Scientist: The target is a DUF4031 domain-containing protein from Micrococcales: MTVYVDNAYIPAKVRSGSFVHDSRWCHMTADSTEELITFAVGLGLQPKYIQHRGTWKEHFDVTESKRRLAVTKGAVEVSYRDHVMAMAQRRTTDSGTKDKKSVEPQTPQ

The starting nanobody, numbered sequentially along its chain, is: QVQLVETGGGLVQPGGSLKLSCAASGSTVSDYDMGWYRQAPGKQRELVATMFSKGFIYSEDSVKGRFTISRDNAKNTVYLQMNSLKPEDTAVYYCNAFNLWGRGPDYWGQGTQVTVSS

The two are predicted to dock like this:
């Protein structure tokens, strides 16, 4: 069971009540959906915030502070470059059907 | 709506070269992660090479050193230069535009046939 967090540190503004805060966001993935959700719940993230569940793009967006907590709890740090390369490889194994998930455009079938 | 059209496929002898083109319309190729995939009959579609929007390039080990992905933003076109072709490179080659972390559908071309045969 392995959970990964990258170092993307993408700047974004996050609203908290009437205030807007500067934030930096990274991506968190795992070897399986179950591992990813279980780990995210342990960080205090709700399962409904998972992105692209069940697809090769499946991940959580995590703030810089949640990233640090994830590392403390055993997530493996990866560079952004290595993370995107790994995701590209996941797509190769994920695309075994003629039809993608029903919400995505497909190649000729 | 993005449309992708692949051209440049054909029949070539082992050791030969081909250059595939993927012309895009409806959006700018530099805003997307752009990939080349291939599918041989009875096999799963496999990644060949990807040019990520931030400029990183990934190539599968089986084609590394032989295939080169490139982009011409003025022509809104992505290329796959294929050298030292082998019979196992025979497949339909597809161009793909996607956003790795973002929302929205993937876009795929209709594919172009590459056949490497002696």
């Amino acid at each position: 069971m392995t959970v990964y967090v990258d170092n993307a540190y993408i700047p974004a503004k996050v609203r908290s009540g009437s205030f807007v805060h500067d934030s930096r966001w990274c991506h968190m993935t795992a070897d399986s959906t179950e591992e990813l959700i279980t780990f995210a719940v342990g960080l205090g993230l709700q399962p409904k915030y998972i992105q692209h569940r069940g697809t090769w793009k499946e991940h959580f967006d995590v703030t810089e502070s949640k990233r640090r907590l994830a590392v403390t709890k055993g997530a493996v740090e990866v560079s952004y470059r290595d993370h995107v390369m790994a995701m590209a490889q996941r797509r190769t194994t994920d695309s075994g059907t003629k039809d993608k998930k029903s919400v995505e455009p497909q190649t000729p079938q | 709506q993005v449309q992708l059209v692949e051209t440049g496929g054909g029949l070539v002898q082992p050791g030969g070269s081909l250059k595939l083109s993927c012309a895009a319309s409806g959006s700018t190729v530099s805003d997307y992660d752009m990939g080349w995939y291939r599918q041989a009959p009875g096999k799963q579609r496999e990644l060949v090479a990807t040019m990520f929007s931030k400029g990183f390039i990934y190539s599968e080990d089986s084609v590394k050193g032989r295939f080169t992905i490139s982009r011409d933003n003025a022509k809104n076109t992505v290329y796959l230069q294929m050298n030292s072709l082998k019979p196992e490179d025979t497949a339909v080659y597809y161009c793909n535009a996607f956003n790795l972390w973002g929302r929205g559908p993937d876009y795929w071309g209709q594919g172009t046939q590459v056949t490497v045969s002696s």

Colleague: All the structures and outcomes here are computed predictions, not measurements.

Scientist: What happens with F52Y, K54N and F56Y in the binder's CDR2?

Colleague: That mutant scores far below the starting sequence. Originally, these side chains rest against a target helix, F52 on V84, K54 on Y80, and F56 on Y80 and R81. The mutant has no reliable docked position, so its contacts can't tell us which substitution is responsible.

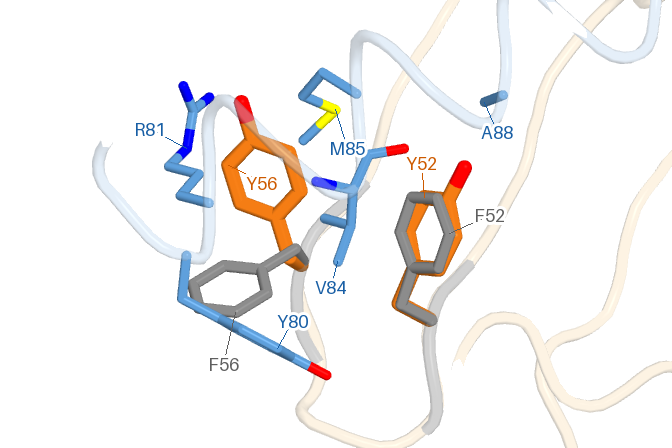
F56Y and F52Y laid onto the earlier pose near target Y80, R81 and V84, with old side chains gray, new ones orange and target residues blue. Here and below, any dashes link polar atoms that lie close in one sampled model; a bond that most other predictions lack is treated as absent in the text.

Scientist: And F52Y with I57L, also in CDR2?

Colleague: It scores below the parent sequence. The tyrosine lies on target V84 as the phenylalanine does, and binder F56 gains a contact there too. Binder I57 only grazes target M85, and leucine makes no lasting contact. These small differences don't explain the drop.

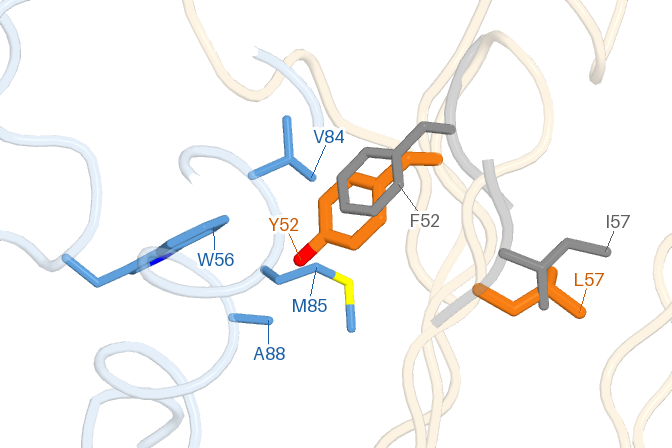
F52Y and I57L near target W56, V84, M85 and A88.

Scientist: What about pairing F52Y with W101T in CDR3?

Colleague: The pair falls far below the parent sequence. Binder W101 nestles among target H27, H59, Y80, H83, V84 and M87, and hydrogen-bonds to Y80. With threonine, no dependable complex is predicted. So small a side chain probably can't fill that pocket, though F52Y is present too.

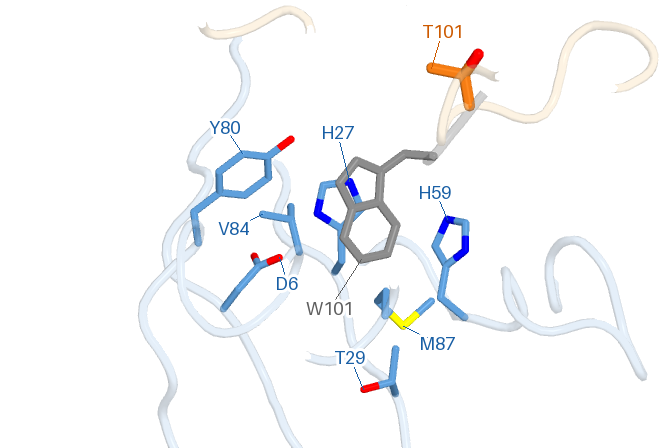
W101T laid onto the earlier pose, among target H27, H59, Y80, V84 and M87.

Scientist: How do F98L, N99D and D106N fare in CDR3?

Colleague: They score far below the parent sequence. There, binder F98 leans on target W56, the N99 backbone hydrogen-bonds to target K57, and D106 forms a salt bridge with target R91. The mutant's placement is uncertain. Losing an aromatic ring and shifting a negative charge could both contribute.

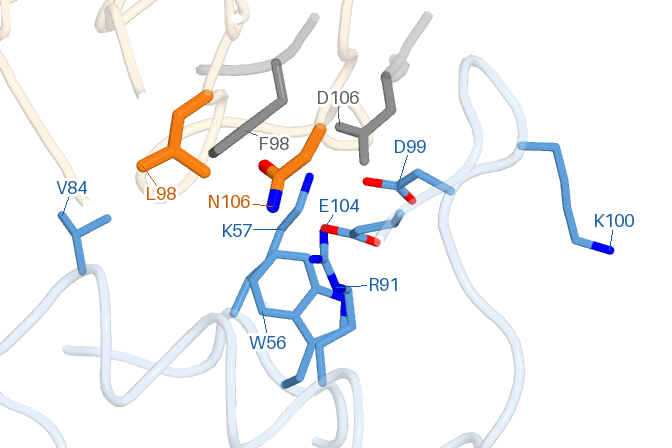
D106N and F98L near target W56, K57 and R91.

Scientist: Suppose we combine F56Y in CDR2 with N99Q in CDR3?

Colleague: This scores above the parent sequence and takes its place. Tyrosine keeps the ring contacts with target Y80 and R81. Glutamine only brushes target K57, without the earlier backbone hydrogen bond, and the binder shifts. The contacts offer no clear reason for the gain.

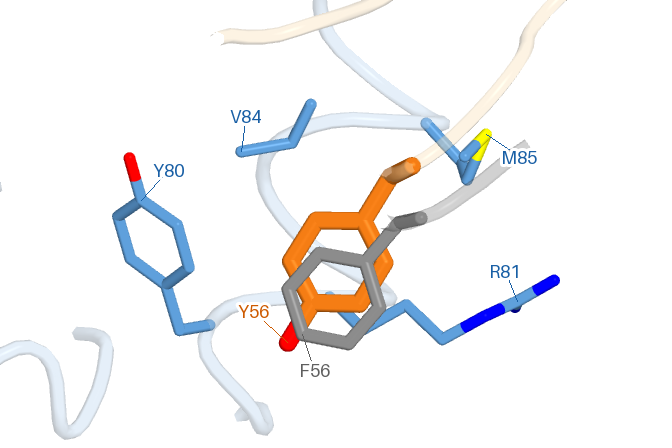
F56Y beside target Y80, R81, V84 and M85.

Scientist: What do Y56R in CDR2 and P105G in CDR3 do?

Colleague: They put the mutant far below the parent sequence. Binder Y56 lies against target Y80 and R81, while P105 hardly reaches target V103. No convincing arrangement emerges afterward. Arginine may be repelled by target R81, and glycine may loosen the loop.

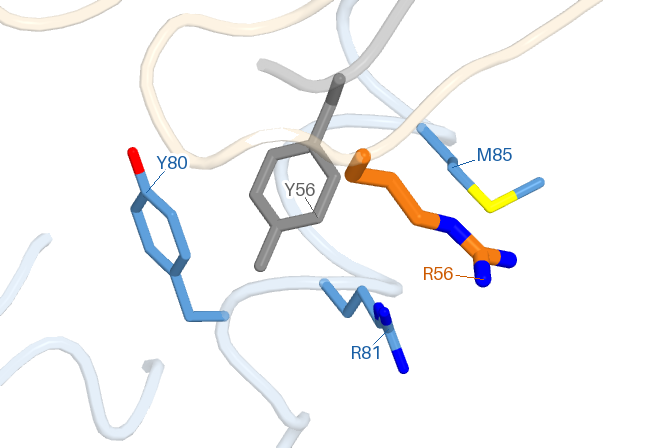
Y56R near target Y80, R81 and M85.

Scientist: And F98P with L100I, both in CDR3?

Colleague: That lands far below the parent sequence. Binder F98 contacts target W56 and R91, and L100 sits against target W56, V84 and M87. The mutant can't be placed reliably. Proline removes a ring face and restricts the backbone, while isoleucine branches closer to the backbone than leucine, so either might spoil the fit.

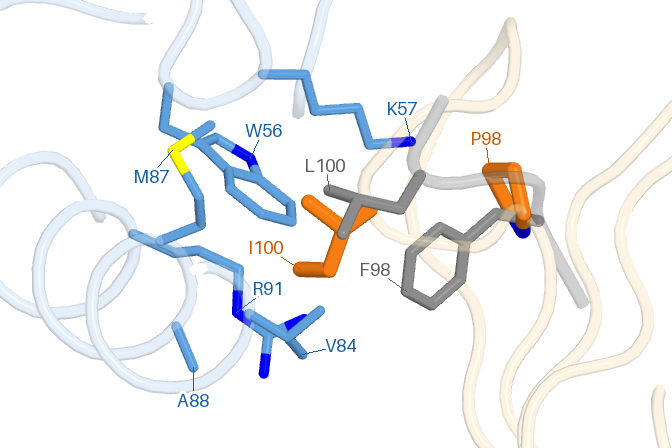
L100I and F98P near target W56, V84, M87 and R91.

Scientist: How about K54I and Y58N in CDR2, with G102A in CDR3?

Colleague: The mutant scores above the parent sequence, and all three carry forward. Lysine touches only target Y80, whereas isoleucine covers Y80, R81 and V84, plausibly a better match for that largely nonpolar patch. Asparagine keeps target A88 but gives up the tyrosine's contacts with M85 and Q89 and its hydrogen bond to T92. Alanine retains the backbone bond to target H52.

As the binder shifts, its F52 reaches target W56 and its W101 reaches target T29. Binder Y56 leaves target Y80 and R81, and framework Y37 loses its bond to target R91. No single substitution can take the credit.

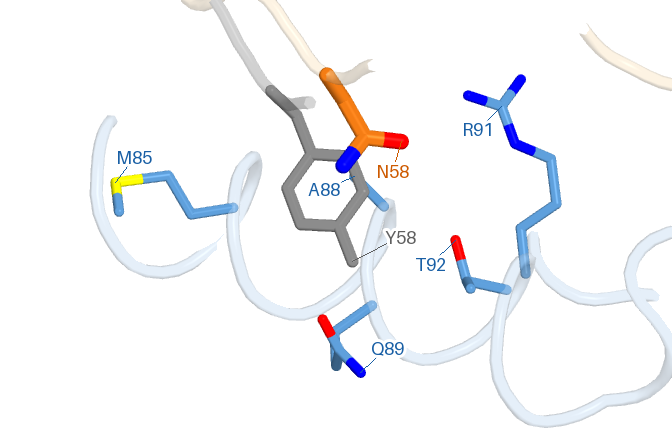
Y58N near target M85, A88, Q89 and T92.

Scientist: What follows from I54F in CDR2 and R103Y in CDR3?

Colleague: A score far below the parent sequence. Phenylalanine touches the same three target residues as isoleucine. Binder R103 lies along target Q51 and hydrogen-bonds to it, but tyrosine scarcely reaches it. The binder moves, and its W101 loses a backbone bond to target H59. Lost polar contacts may explain this, though the bulkier F54 could also matter.

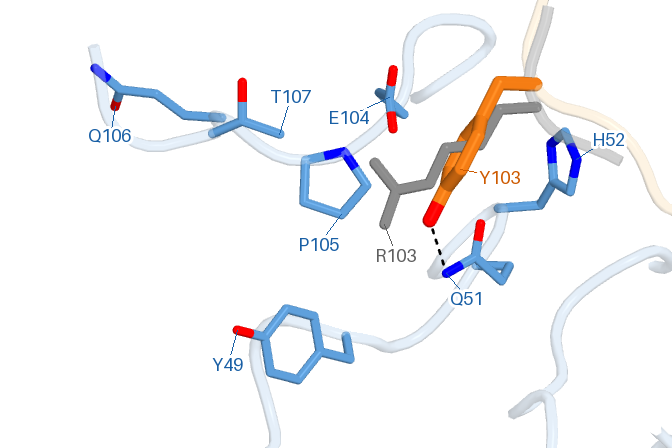
R103Y near target Y49, Q51 and H52.

Scientist: Take T50W in CDR2, with L100E and W101N in CDR3.

Colleague: Together they score far below the parent sequence. Binder T50 hydrogen-bonds to target R91, L100 covers target W56, K57, V84 and M87, and W101 fills the neighboring pocket. No trustworthy complex remains. A charge and a small amide probably suit those largely hydrophobic sites poorly, and tryptophan at 50 may crowd the interface.

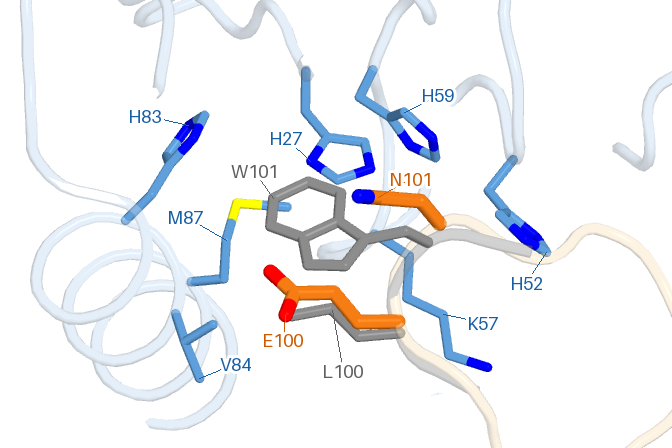
W101N and L100E laid onto the earlier pose, near target H27, H59, V84 and M87.

Scientist: And W101R with R103P in that loop?

Colleague: This comes out far below the parent sequence, with no settled binding position. The substitutions remove the tryptophan that bonds to target H59 and Y80, and the arginine that bonds to target Q51. Arginine at 101 is long but presumably can't imitate a broad indole ring, and proline may distort the loop.

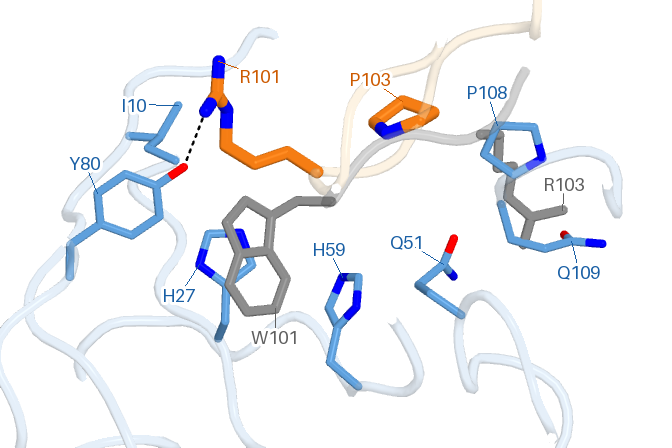
W101R and R103P near target H27, Q51, H59 and Y80.

Scientist: Where do T50I and N58K in CDR2, plus F98W in CDR3, leave us?

Colleague: Far below the parent sequence. Isoleucine can't make the threonine's hydrogen bond to target R91. Lysine only skims target M85 and A88, where asparagine rests on A88, and tryptophan keeps the phenylalanine's contacts with target W56 and K57. In the shifted complex, binder Y37 regains target R91 and Y56 regains R81, but I54 loses R81, and W101 loses target T29 and its backbone bond to H59. That poorer seating may outweigh the gains.

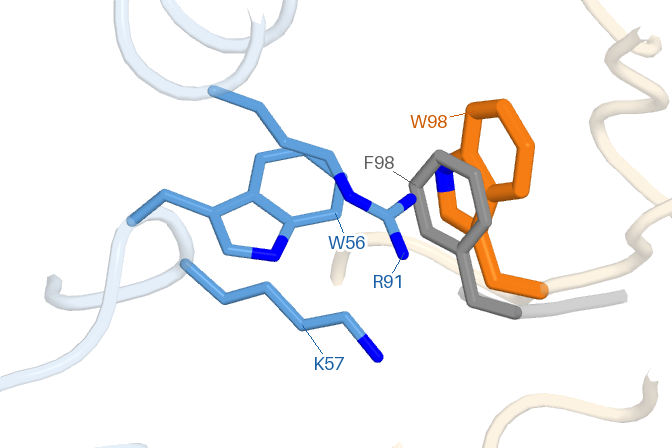
F98W beside target W56, K57 and R91.

Scientist: What about F52Y now, with A102G restoring the CDR3 glycine?

Colleague: It scores above the parent sequence and becomes the new one. Tyrosine keeps the ring contacts with target W56, V84 and A88 and adds a hydrogen bond to R91. Glycine preserves the backbone bond to target H52. Binder Y37 also bonds to target R91, and framework W108 meets target P108, while N58 leaves target A88. The earlier F52Y mutants show no such bond from position 52, so any benefit may depend on how the binder sits, and A102G may contribute.

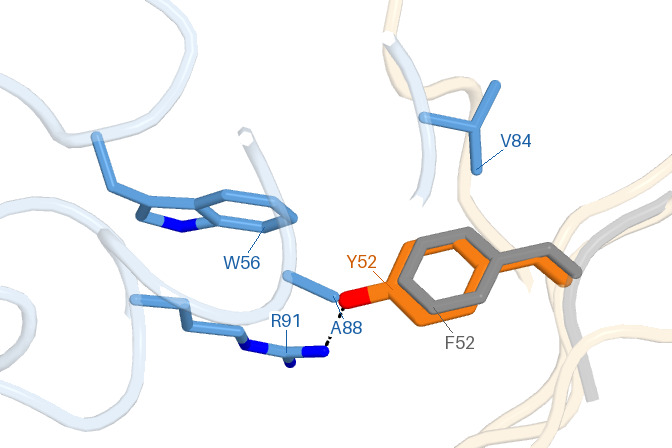
F52Y beside target W56, V84, A88 and R91.

Scientist: How does Y52L in CDR2 go with L100G in CDR3?

Colleague: The mutant drops far below the parent sequence. Leucine at 52 trades target W56, A88 and the R91 bond for R81 and M85, keeping V84. Glycine replaces all of L100's side-chain packing with a backbone bond to target K57. The binder slides, and its Y37, L47 and T50 lose target R91. New contacts, including L47 with target A88 and Q89, apparently don't compensate.

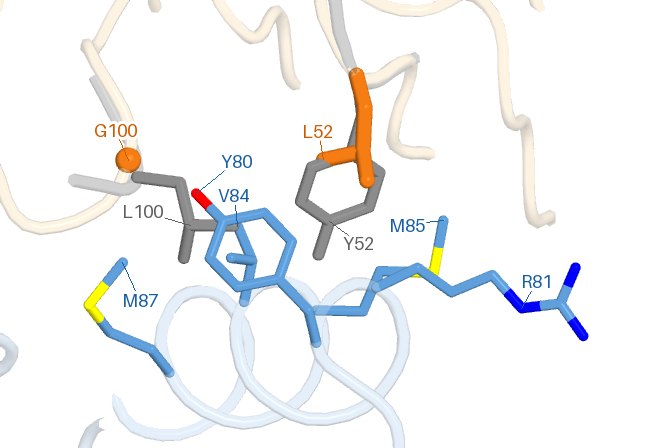
L100G and Y52L, with the old binder laid onto the new pose, near target R81, V84, M85 and M87.

Scientist: What of I54L in CDR2, with F98Y and L100V in CDR3?

Colleague: They score far below the parent sequence. Leucine at 54 keeps only target Y80, losing R81 and V84. Valine loses target K57, while tyrosine at 98 keeps target W56 and adds R91. The binder repositions, gaining contacts with target R81 and M85, but its L47, T50 and Y52 lose their interactions with R91. Shape seems to matter even among similar hydrophobic side chains.

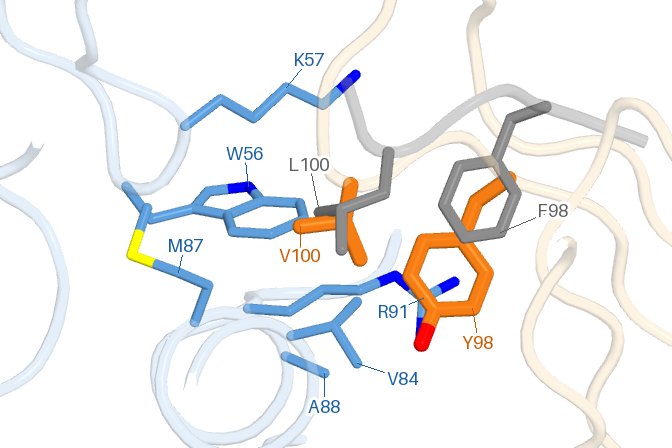
L100V and F98Y near target W56, K57, M87 and R91.

Scientist: And I54A in CDR2 with R103K in CDR3?

Colleague: That pair sits far below the parent sequence. Alanine barely reaches target Y80. Binder R103 has a hydrogen bond to target Q51 and a salt bridge with D61, whereas lysine merely rests on Q51, suggesting that charge alone isn't enough. With the binder displaced, its D106 pairs with target K57, but its Y52 loses the R91 bond.

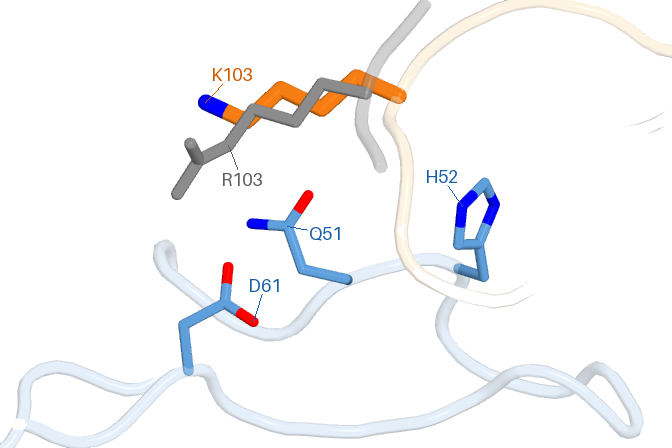
R103K near target Q51, H52 and D61.

Scientist: What happens with Y52F, I54A and Y56F in CDR2?

Colleague: The score is far below the parent sequence. F52 holds target V84 and A88 but loses W56 and the R91 bond, and A54 again hardly meets Y80. Binder residue 56 moves from target M85 and A88 to Y80 and R81, perhaps into space the isoleucine vacates. The shift also costs binder W101 its target T29 contact and H59 backbone bond.

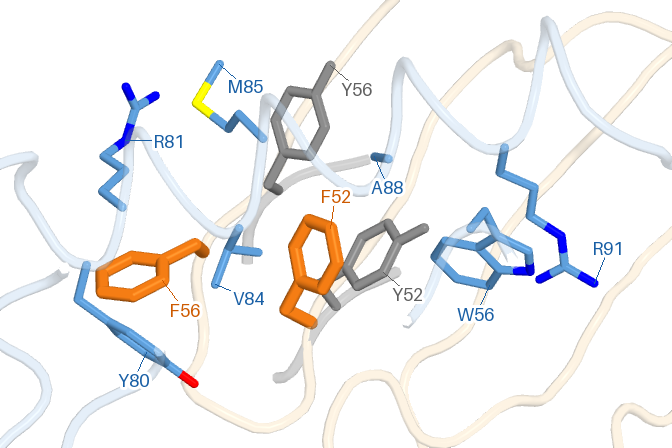
Y52F and Y56F near target Y80, R81, V84, A88 and R91.

Scientist: How do Y56L in CDR2 and L100Q in CDR3 compare?

Colleague: They fall far below the parent sequence. Binder Y56 covers target M85 and A88, and L100 covers target W56, K57, V84 and M87. The mutant's docking is too uncertain to assign contacts. A polar amide probably suits the leucine's site poorly, and the missing ring may matter too.

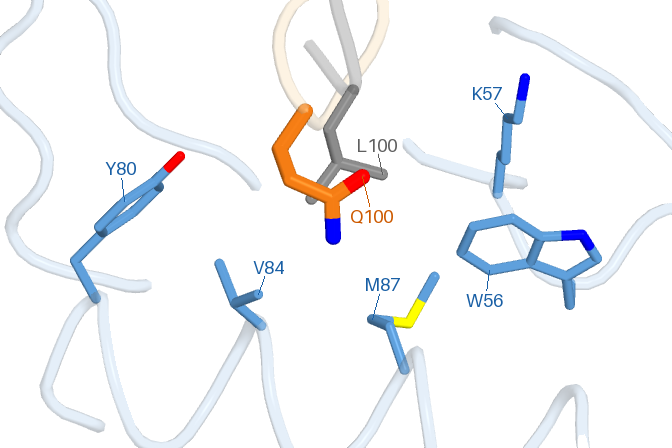
L100Q near target W56, K57, V84 and M87.

Scientist: And Y52W in CDR2 with Q99Y in CDR3?

Colleague: This scores far below the parent sequence. Tryptophan keeps target W56, V84 and A88, but lies against R91 without hydrogen-bonding to it. Y99 makes a backbone bond to target K57, which glutamine only grazes. The binder shifts, separating its L100 from target K57, R103 from Q51 and W108 from P108. The extra bulk may be unseating it.

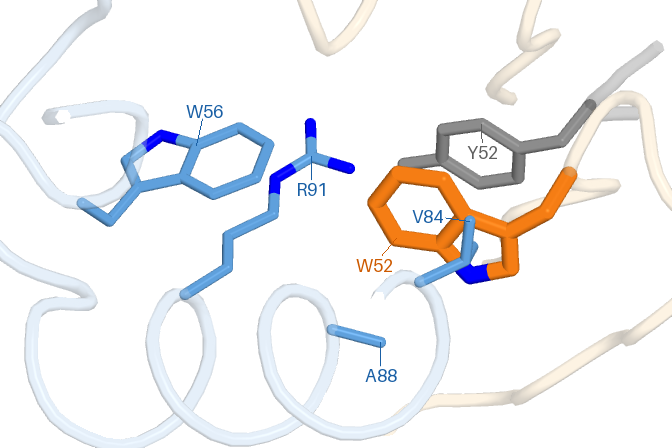
Y52W beside target W56, V84, A88 and R91.

Scientist: Which sequence is best overall?

Colleague: The one carrying F52Y, K54I, F56Y, Y58N and N99Q, with G102 restored. It scores far above the start, and its interface is predicted with confidence: QVQLVETGGGLVQPGGSLKLSCAASGSTVSDYDMGWYRQAPGKQRELVATMYSIGYINSEDSVKGRFTISRDNAKNTVYLQMNSLKPEDTAVYYCNAFQLWGRGPDYWGQGTQVTVSS

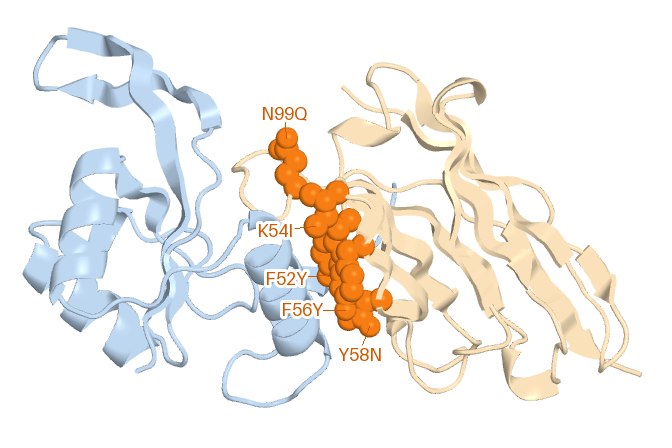
The final complex, with the target pale blue, the binder pale orange and side chains that differ from the start as orange spheres.

Scientist: So what does this target want from a binder?

Colleague: The predictions favor a hydrophobic core in CDR3. Binder W101 fills the pocket lined by target H27, T29, H59, Y80, H83 and M87, with L100 against target W56, V84 and M87, and F98 on W56. Along the target helix, they favor isoleucine at binder position 54 and tyrosines at 52 and 56. Around that core, they favor hydroxyls from binder Y37, T50 and Y52 bonding to target R91, the G102 backbone bonding to target H52, and arginine at 103 reaching target Q51 and D61.

They argue against shrinking the binder's hydrophobic side chains, putting polar or charged groups at 100 and 101, and placing proline at 98 or 103. Even close substitutes at 98, 100 and 103 appear only in mutants that score far below their parent sequence. Every mutant combines substitutions, though, so each single-position preference remains an inference.